# Notebook: a minibinder against a bacterial esterase

## The target and its site

The target was a bacterial esterase, an enzyme of the family that cuts ester bonds; the sequence used may be one domain of it.

Target sequence: MKREYFRWHSPRLGLELGIVVFGHWGAPLVGFPTSAGDEFELEGQSMVGALSDFIDGGKVKLYTVNSVNNYGFYNKAAHPFHRSYVQAMFDAYLREEVVPFIWDNCQTQGIAISTMGASFGAYHAANTLFKHPDVIKRCFAMSGVYDLKKFMDGLYDDNFYFNNPVDYLANLNDPGLLEQLATCDIHFATGTGPWEDSGQSYQLSEVLSRKGIPHHLDNWGPDGGHDWPFWKHEMREYIGRLF

The site combined a strand running from Arg3 to His9, a second stretch at Gly14 to Glu16, and two helix residues, Phe40 and Phe101. It offered aromatic surface (Tyr5, Phe6, Trp8, Phe40, Phe101) interspersed with charge: positive at Arg3 and Arg7, negative at Glu4 and Glu16.

The binder was a 74-residue minibinder, and its starting sequence was the first reference.

Starting binder: MKKFEVKSEEAMREFAESLSDRSLEDFIRFLESALNKLDDDDTVHVIFSDGNQYRIRGKSLEEIYKLLKERRNR

No dependable pose was predicted for it. Every structure and every binding outcome below was computed by a model judging predicted interfaces; nothing was measured.

## Helix 2, the loop and strand 2

The first mutant carried four changes in the binder: aspartate in place of Phe30 on helix 2, tryptophan in place of Asp42 in the loop, and arginine in place of Thr43 and lysine in place of His45 on strand 2. The entry for this set lists its predicted effect on binding as unfavorable. Neither the reference nor the mutant had a trustworthy pose, so no contacts could explain the result. The starting sequence remained the reference.

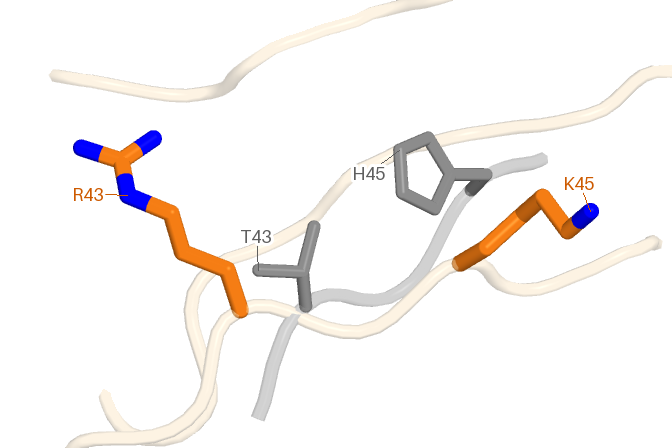
Lysine in place of His45 and arginine in place of Thr43, with the old binder laid onto the new pose: old side chains gray, new ones orange, and no target residue (blue in these close-ups) near enough to be drawn. Here and below, any dashes link polar atoms that lie close in one sampled model; the discussion ignores those that don't recur across predictions.

The second mutant put tyrosine in place of Arg22 on helix 2 and phenylalanine in place of Leu38 in the loop. With both introduced, the predicted verdict for binding was improvement, and a large one. A confident pose now appeared. The Tyr22 side chain hydrogen-bonded to the backbone of the target's Gly14, and Phe38 lay against the target's Tyr5 and Phe40. An aromatic ring probably suited that aromatic patch, though the two changes were not separated. Both were carried forward in the new reference.

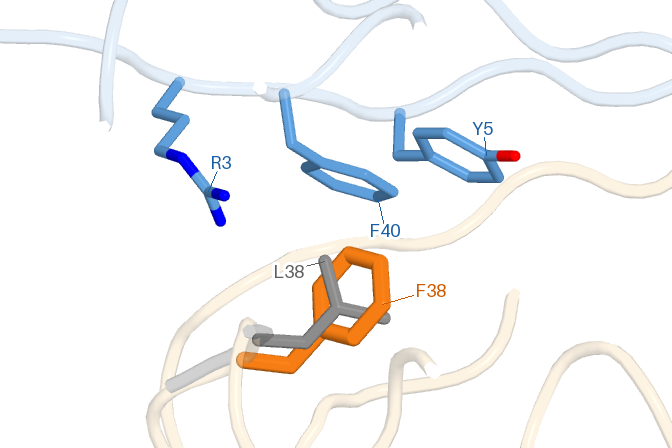
Phenylalanine in place of Leu38, drawn with the target's Arg3, Tyr5 and Phe40.

The third mutant changed four neighboring positions: histidine in place of Tyr22, arginine in place of Ser23, tryptophan in place of Lys37 and isoleucine in place of Phe38. Together they seemed to diminish predicted affinity by a wide margin. His22 kept only a marginal contact with Gly14, and Ile38 still met Tyr5 but lost Phe40. Arg23 exchanged a hydrogen bond to the target's Glu16 for a salt bridge, while Trp37 kept its backbone hydrogen bond to Arg3 and its contact with Phe40. Elsewhere, the binder's Asp26 lost its salt bridge with Arg7, and Phe30 and Ala34 came away from Phe40. The smaller, non-aromatic side chain at 38 may have contributed, but no single change could be blamed. The reference stood.

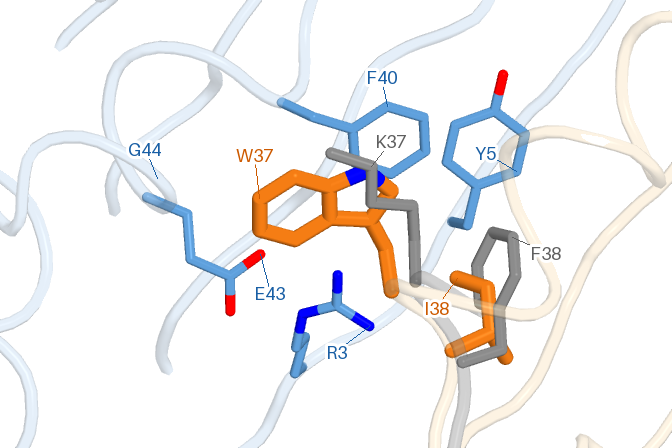
Tryptophan in place of Lys37 and isoleucine in place of Phe38, drawn with the target's Arg3, Tyr5, Phe40, Glu43 and Gly44.

## Strand 2 beside Tyr5 to Trp8

The next mutant had one change, valine in place of His45 on strand 2. Its entry lists the predicted effect on binding as favorable, and large. His45 had hydrogen-bonded to the target's Glu4 and touched Phe6. Val45 gave up the Glu4 bond but kept the Phe6 contact, along with the backbone pairing to Tyr5 and Arg7. A nonpolar side chain probably suited the place beside Phe6 better than a polar one. Elsewhere, Ile47 gained contact with the target's Phe101, and Arg55 formed a salt bridge with Glu4. Val45 joined the reference.

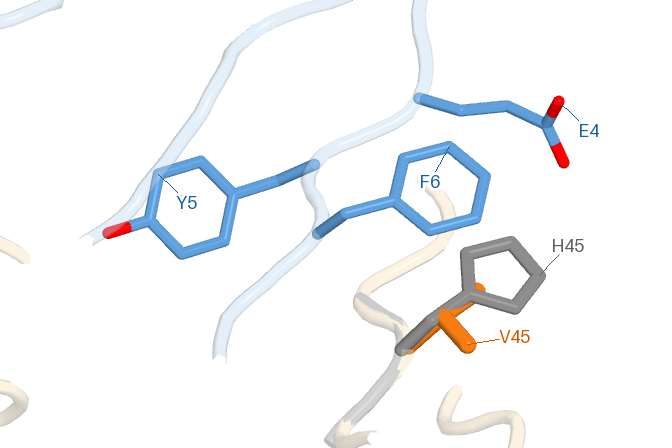
Valine in place of His45, drawn with the target's Glu4, Tyr5 and Phe6.

Two changes followed on the same strand: isoleucine in place of Val46 and lysine in place of Ile47. With the pair introduced, the predicted verdict for binding was impairment, again large. Ile46 actually touched the target's Arg7 more firmly than Val46 had. Lys47 kept its backbone pairing with Arg7 and its contact with Trp8, but lost Phe101. Tyr22 also lost contact with Glu16, and Ala34 with Phe40. A charged side chain was probably a poor substitute beside Phe101, although the pair was never split. The reference was unchanged.

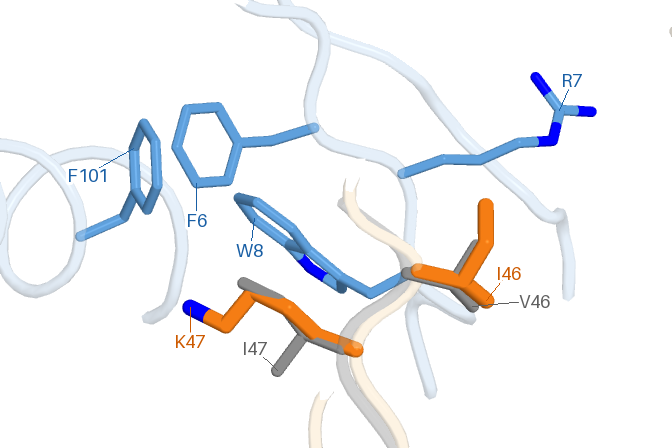
Lysine in place of Ile47 and isoleucine in place of Val46, drawn with the target's Phe6, Arg7, Trp8 and Phe101.

## The face of helix 2

Here the mutant had lysine in place of Ser33, on helix 2. The change seemed to leave predicted affinity intact. Neither side chain made a lasting contact with the target, which fits a position outside the interface. Ser33 was kept.

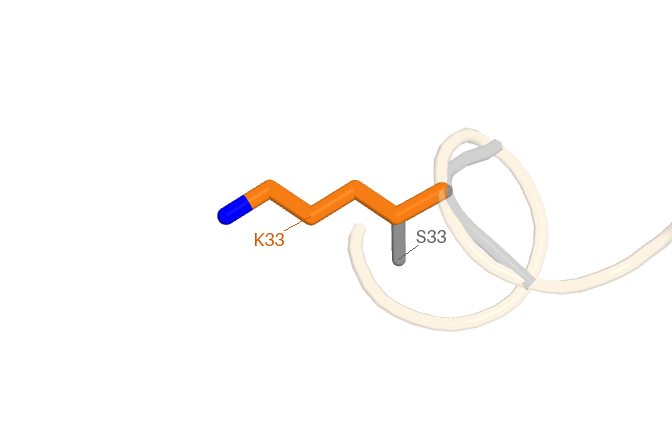
Lysine in place of Ser33, with no target residue near enough to be drawn.

The next mutant paired tryptophan in place of Phe30 on helix 2 with arginine in place of Phe38 in the loop. The entry lists their joint predicted effect on binding as unfavorable. Phe30 had touched the target's Tyr5, Arg7 and Phe40; Trp30 kept the first two and lost Phe40. Arg38 lost both of Phe38's partners, Tyr5 and Phe40, and held no lasting contact. Ala34 and Lys37 also came away from Phe40, and Lys37 lost its backbone bond to Arg3. Thr43 gained contact with Glu4, and Ile47 with Phe6. Replacing an aromatic ring with a charge at 38 was a likely contributor, but the two changes could not be told apart. The reference stayed as it was.

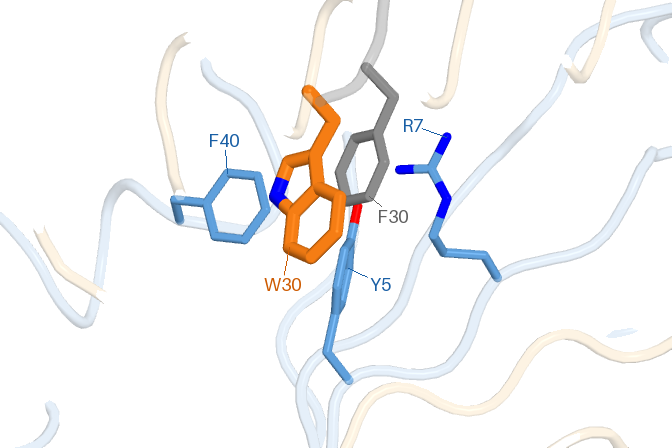
Tryptophan in place of Phe30, drawn with the target's Tyr5, Arg7 and Phe40.

Serine in place of Asp26, also on helix 2, came next. With it introduced, the predicted verdict for binding was no clear change. Asp26 had formed a salt bridge with the target's Arg7 while sitting close to Glu16, a like charge. Ser26 hydrogen-bonded to Arg7 and still touched Glu16, and Tyr22 gained contact with His9. Losing the attraction to Arg7 may have been offset by losing the repulsion from Glu16. The change was not carried forward.

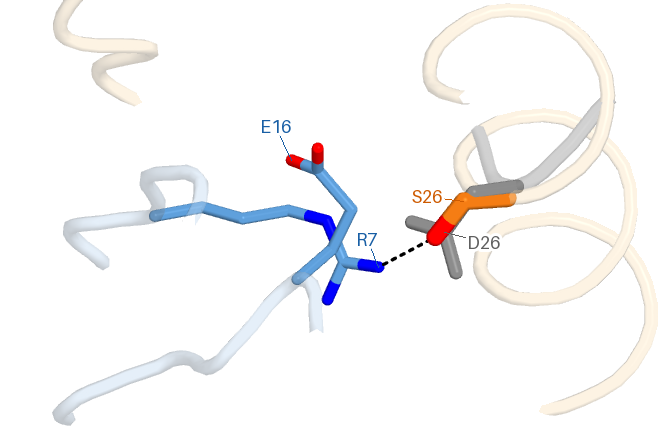
Serine in place of Asp26, drawn with the target's Arg7 and Glu16.

## Helix 2 and strand 2 together

This mutant combined glycine in place of Met1, serine in place of Asp26, asparagine in place of Ala34 and tyrosine in place of Val46. The set seemed to enhance predicted affinity, a plain gain. Position 1 made no lasting contact before or after. Ser26 behaved as it had alone, Asn34 kept Ala34's contact with Phe40, and Tyr22 again met His9. The clearest new contacts came from Tyr46, which lay against the target's Arg7 and Glu16 and hydrogen-bonded to Glu16, where Val46 had offered little. Since serine at 26 had made no clear difference alone, the gain probably lay in the other changes or in the combination. All four entered the new reference.

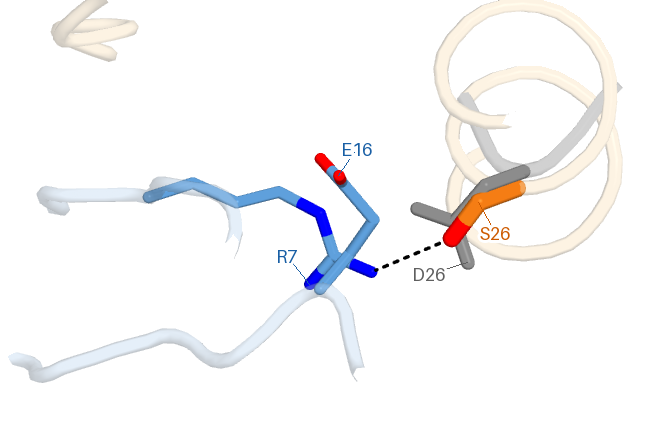
Serine in place of Asp26, drawn with the target's Arg7 and Glu16.

Four more changes were then made together: proline in place of Phe30, alanine in place of Asn34, tyrosine in place of Phe38 and aspartate in place of Tyr46. The entry lists their predicted effect on binding as strongly unfavorable. The confident pose vanished, and with it every contact at these positions, including those of Phe30 and Phe38 with Tyr5 and Phe40 and those of Tyr46 with Arg7 and Glu16. Proline commonly disrupts helices, which may have mattered at position 30, but the four were not isolated. The reference held.

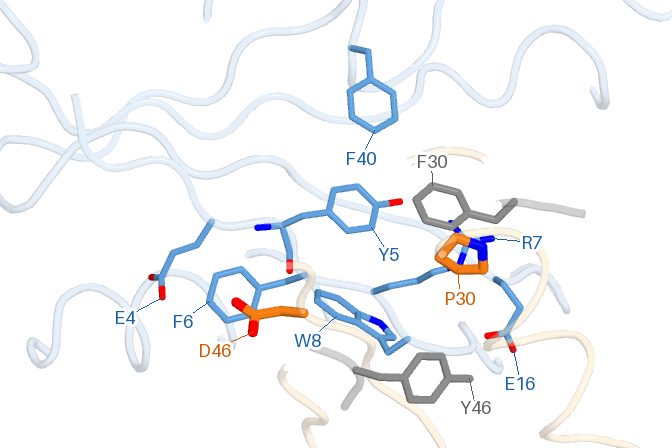
Aspartate in place of Tyr46 and proline in place of Phe30, laid onto the earlier design's pose and drawn with the target's Glu4, Tyr5, Phe6, Arg7, Trp8, Glu16 and Phe40.

## Strand 3 and Glu4

The single change here was histidine in place of Arg55 on strand 3. With it introduced, the predicted verdict for binding was no clear change. Arg55 had formed a salt bridge with the target's Glu4; His55 made no lasting contact, and Tyr46 no longer lay against Glu16. The salt bridge therefore seemed to add little in the model. Arg55 stayed in the reference.

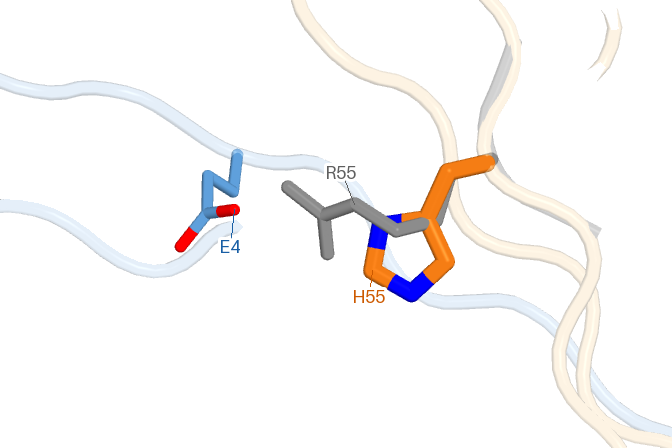
Histidine in place of Arg55, drawn with the target's Glu4.

## Position 30 and strand 2 revisited

Glutamate in place of Phe30 was tested alone. It seemed to diminish predicted affinity, a plain loss. Glu30 formed a salt bridge with the target's Arg7 but lost Tyr5 and Phe40, and it sat close to a like charge, the target's Glu39. The new attraction apparently did not make up for the lost nonpolar contact. Phe30 was retained.

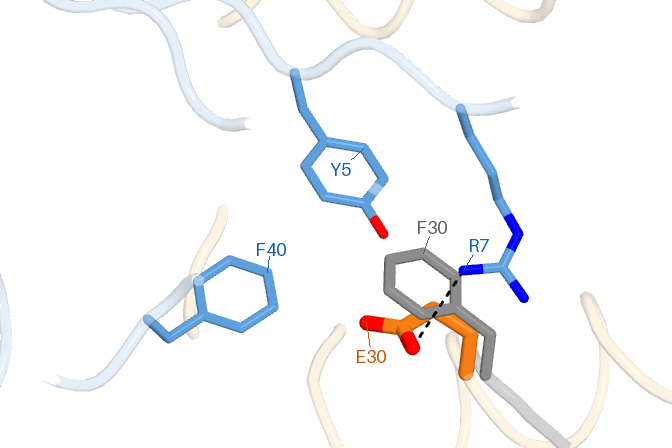
Glutamate in place of Phe30, drawn with the target's Tyr5, Arg7 and Phe40.

Alanine in place of Thr43, on strand 2, followed. Its entry lists the predicted effect on binding as null, or close to it. The backbone pairing with the target's Tyr5 survived, and Ala43 also touched Glu4. The threonine side chain had made no listed contact of its own, so little was probably lost. Thr43 remained.

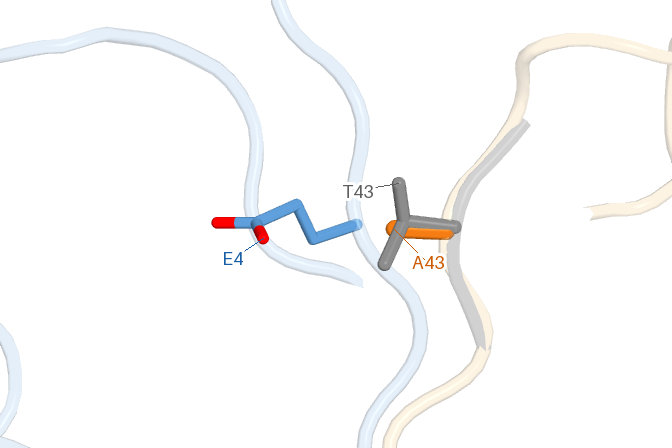
Alanine in place of Thr43, drawn with the target's Glu4.

On the same strand, glutamine in place of Val45 was tried. With it introduced, the predicted verdict for binding was impairment. Gln45 gained a hydrogen bond to the target's Glu4 and kept both the Phe6 contact and the backbone pairing, while Arg55 lost its salt bridge with Glu4. That loss had made no clear difference in the histidine mutant, so the likelier cause was a polar side chain beside Phe6. Val45 was kept.

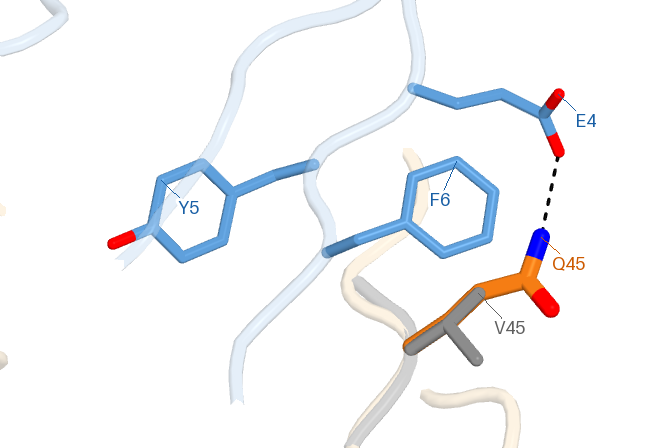
Glutamine in place of Val45, drawn with the target's Glu4, Tyr5 and Phe6.

Methionine in place of Phe30 returned to helix 2. The change seemed to leave predicted affinity intact. Met30 still touched the target's Tyr5 and Arg7 but not Phe40. Another large nonpolar side chain apparently served about as well. Phe30 stayed in the reference.

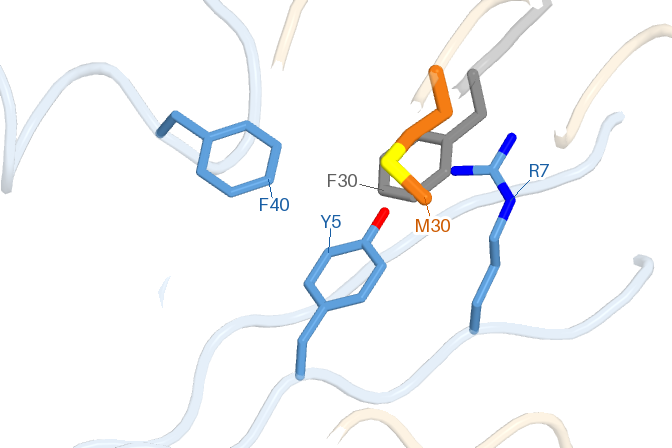
Methionine in place of Phe30, drawn with the target's Tyr5, Arg7 and Phe40.

## The final reference

The best design overall was the mutant that brought in Gly1, Ser26, Asn34 and Tyr46, on top of the earlier Tyr22, Phe38 and Val45. It was predicted to bind far better than the start, with a confident interface.

Final binder: GKKFEVKSEEAMREFAESLSDYSLESFIRFLESNLNKFDDDDTVVYIFSDGNQYRIRGKSLEEIYKLLKERRNR

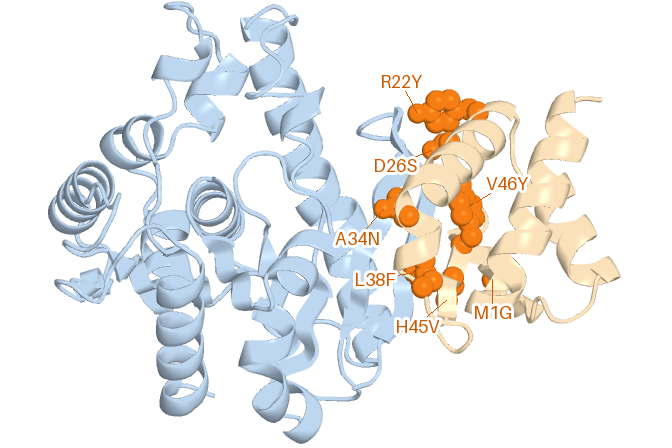
The whole final complex, with the target pale blue, the binder pale orange, and the side chains that differ from the start shown as orange spheres.

## What this target wants from a binder

The predictions favor a nonpolar core flanked by polar contacts. On helix 2, position 30 needs a large nonpolar side chain facing Tyr5 and Arg7: phenylalanine and methionine scored alike, and glutamate was worse. In the loop, phenylalanine at 38 suits Tyr5 and Phe40; isoleucine, arginine and tyrosine there all appeared in losing sets, but never alone.

On strand 2, position 45 has the firmest evidence. Valine beside Phe6 was favored over both histidine and glutamine, even though each of those could reach Glu4. Isoleucine at 47 meets Trp8 and Phe101, and lysine there is best avoided, though it was tested only alongside another change. Tyrosine at 46 can reach Arg7 and Glu16, and tyrosine at 22 can reach Gly14 and His9; both arrived in winning sets, so their own shares remain uncertain.

Some positions appear tolerant: serine or aspartate at 26, threonine or alanine at 43, arginine or histidine at 55, and serine or lysine at 33. The broader lesson is that a new hydrogen bond or salt bridge did not, in these predictions, repay the loss of a well-placed nonpolar side chain.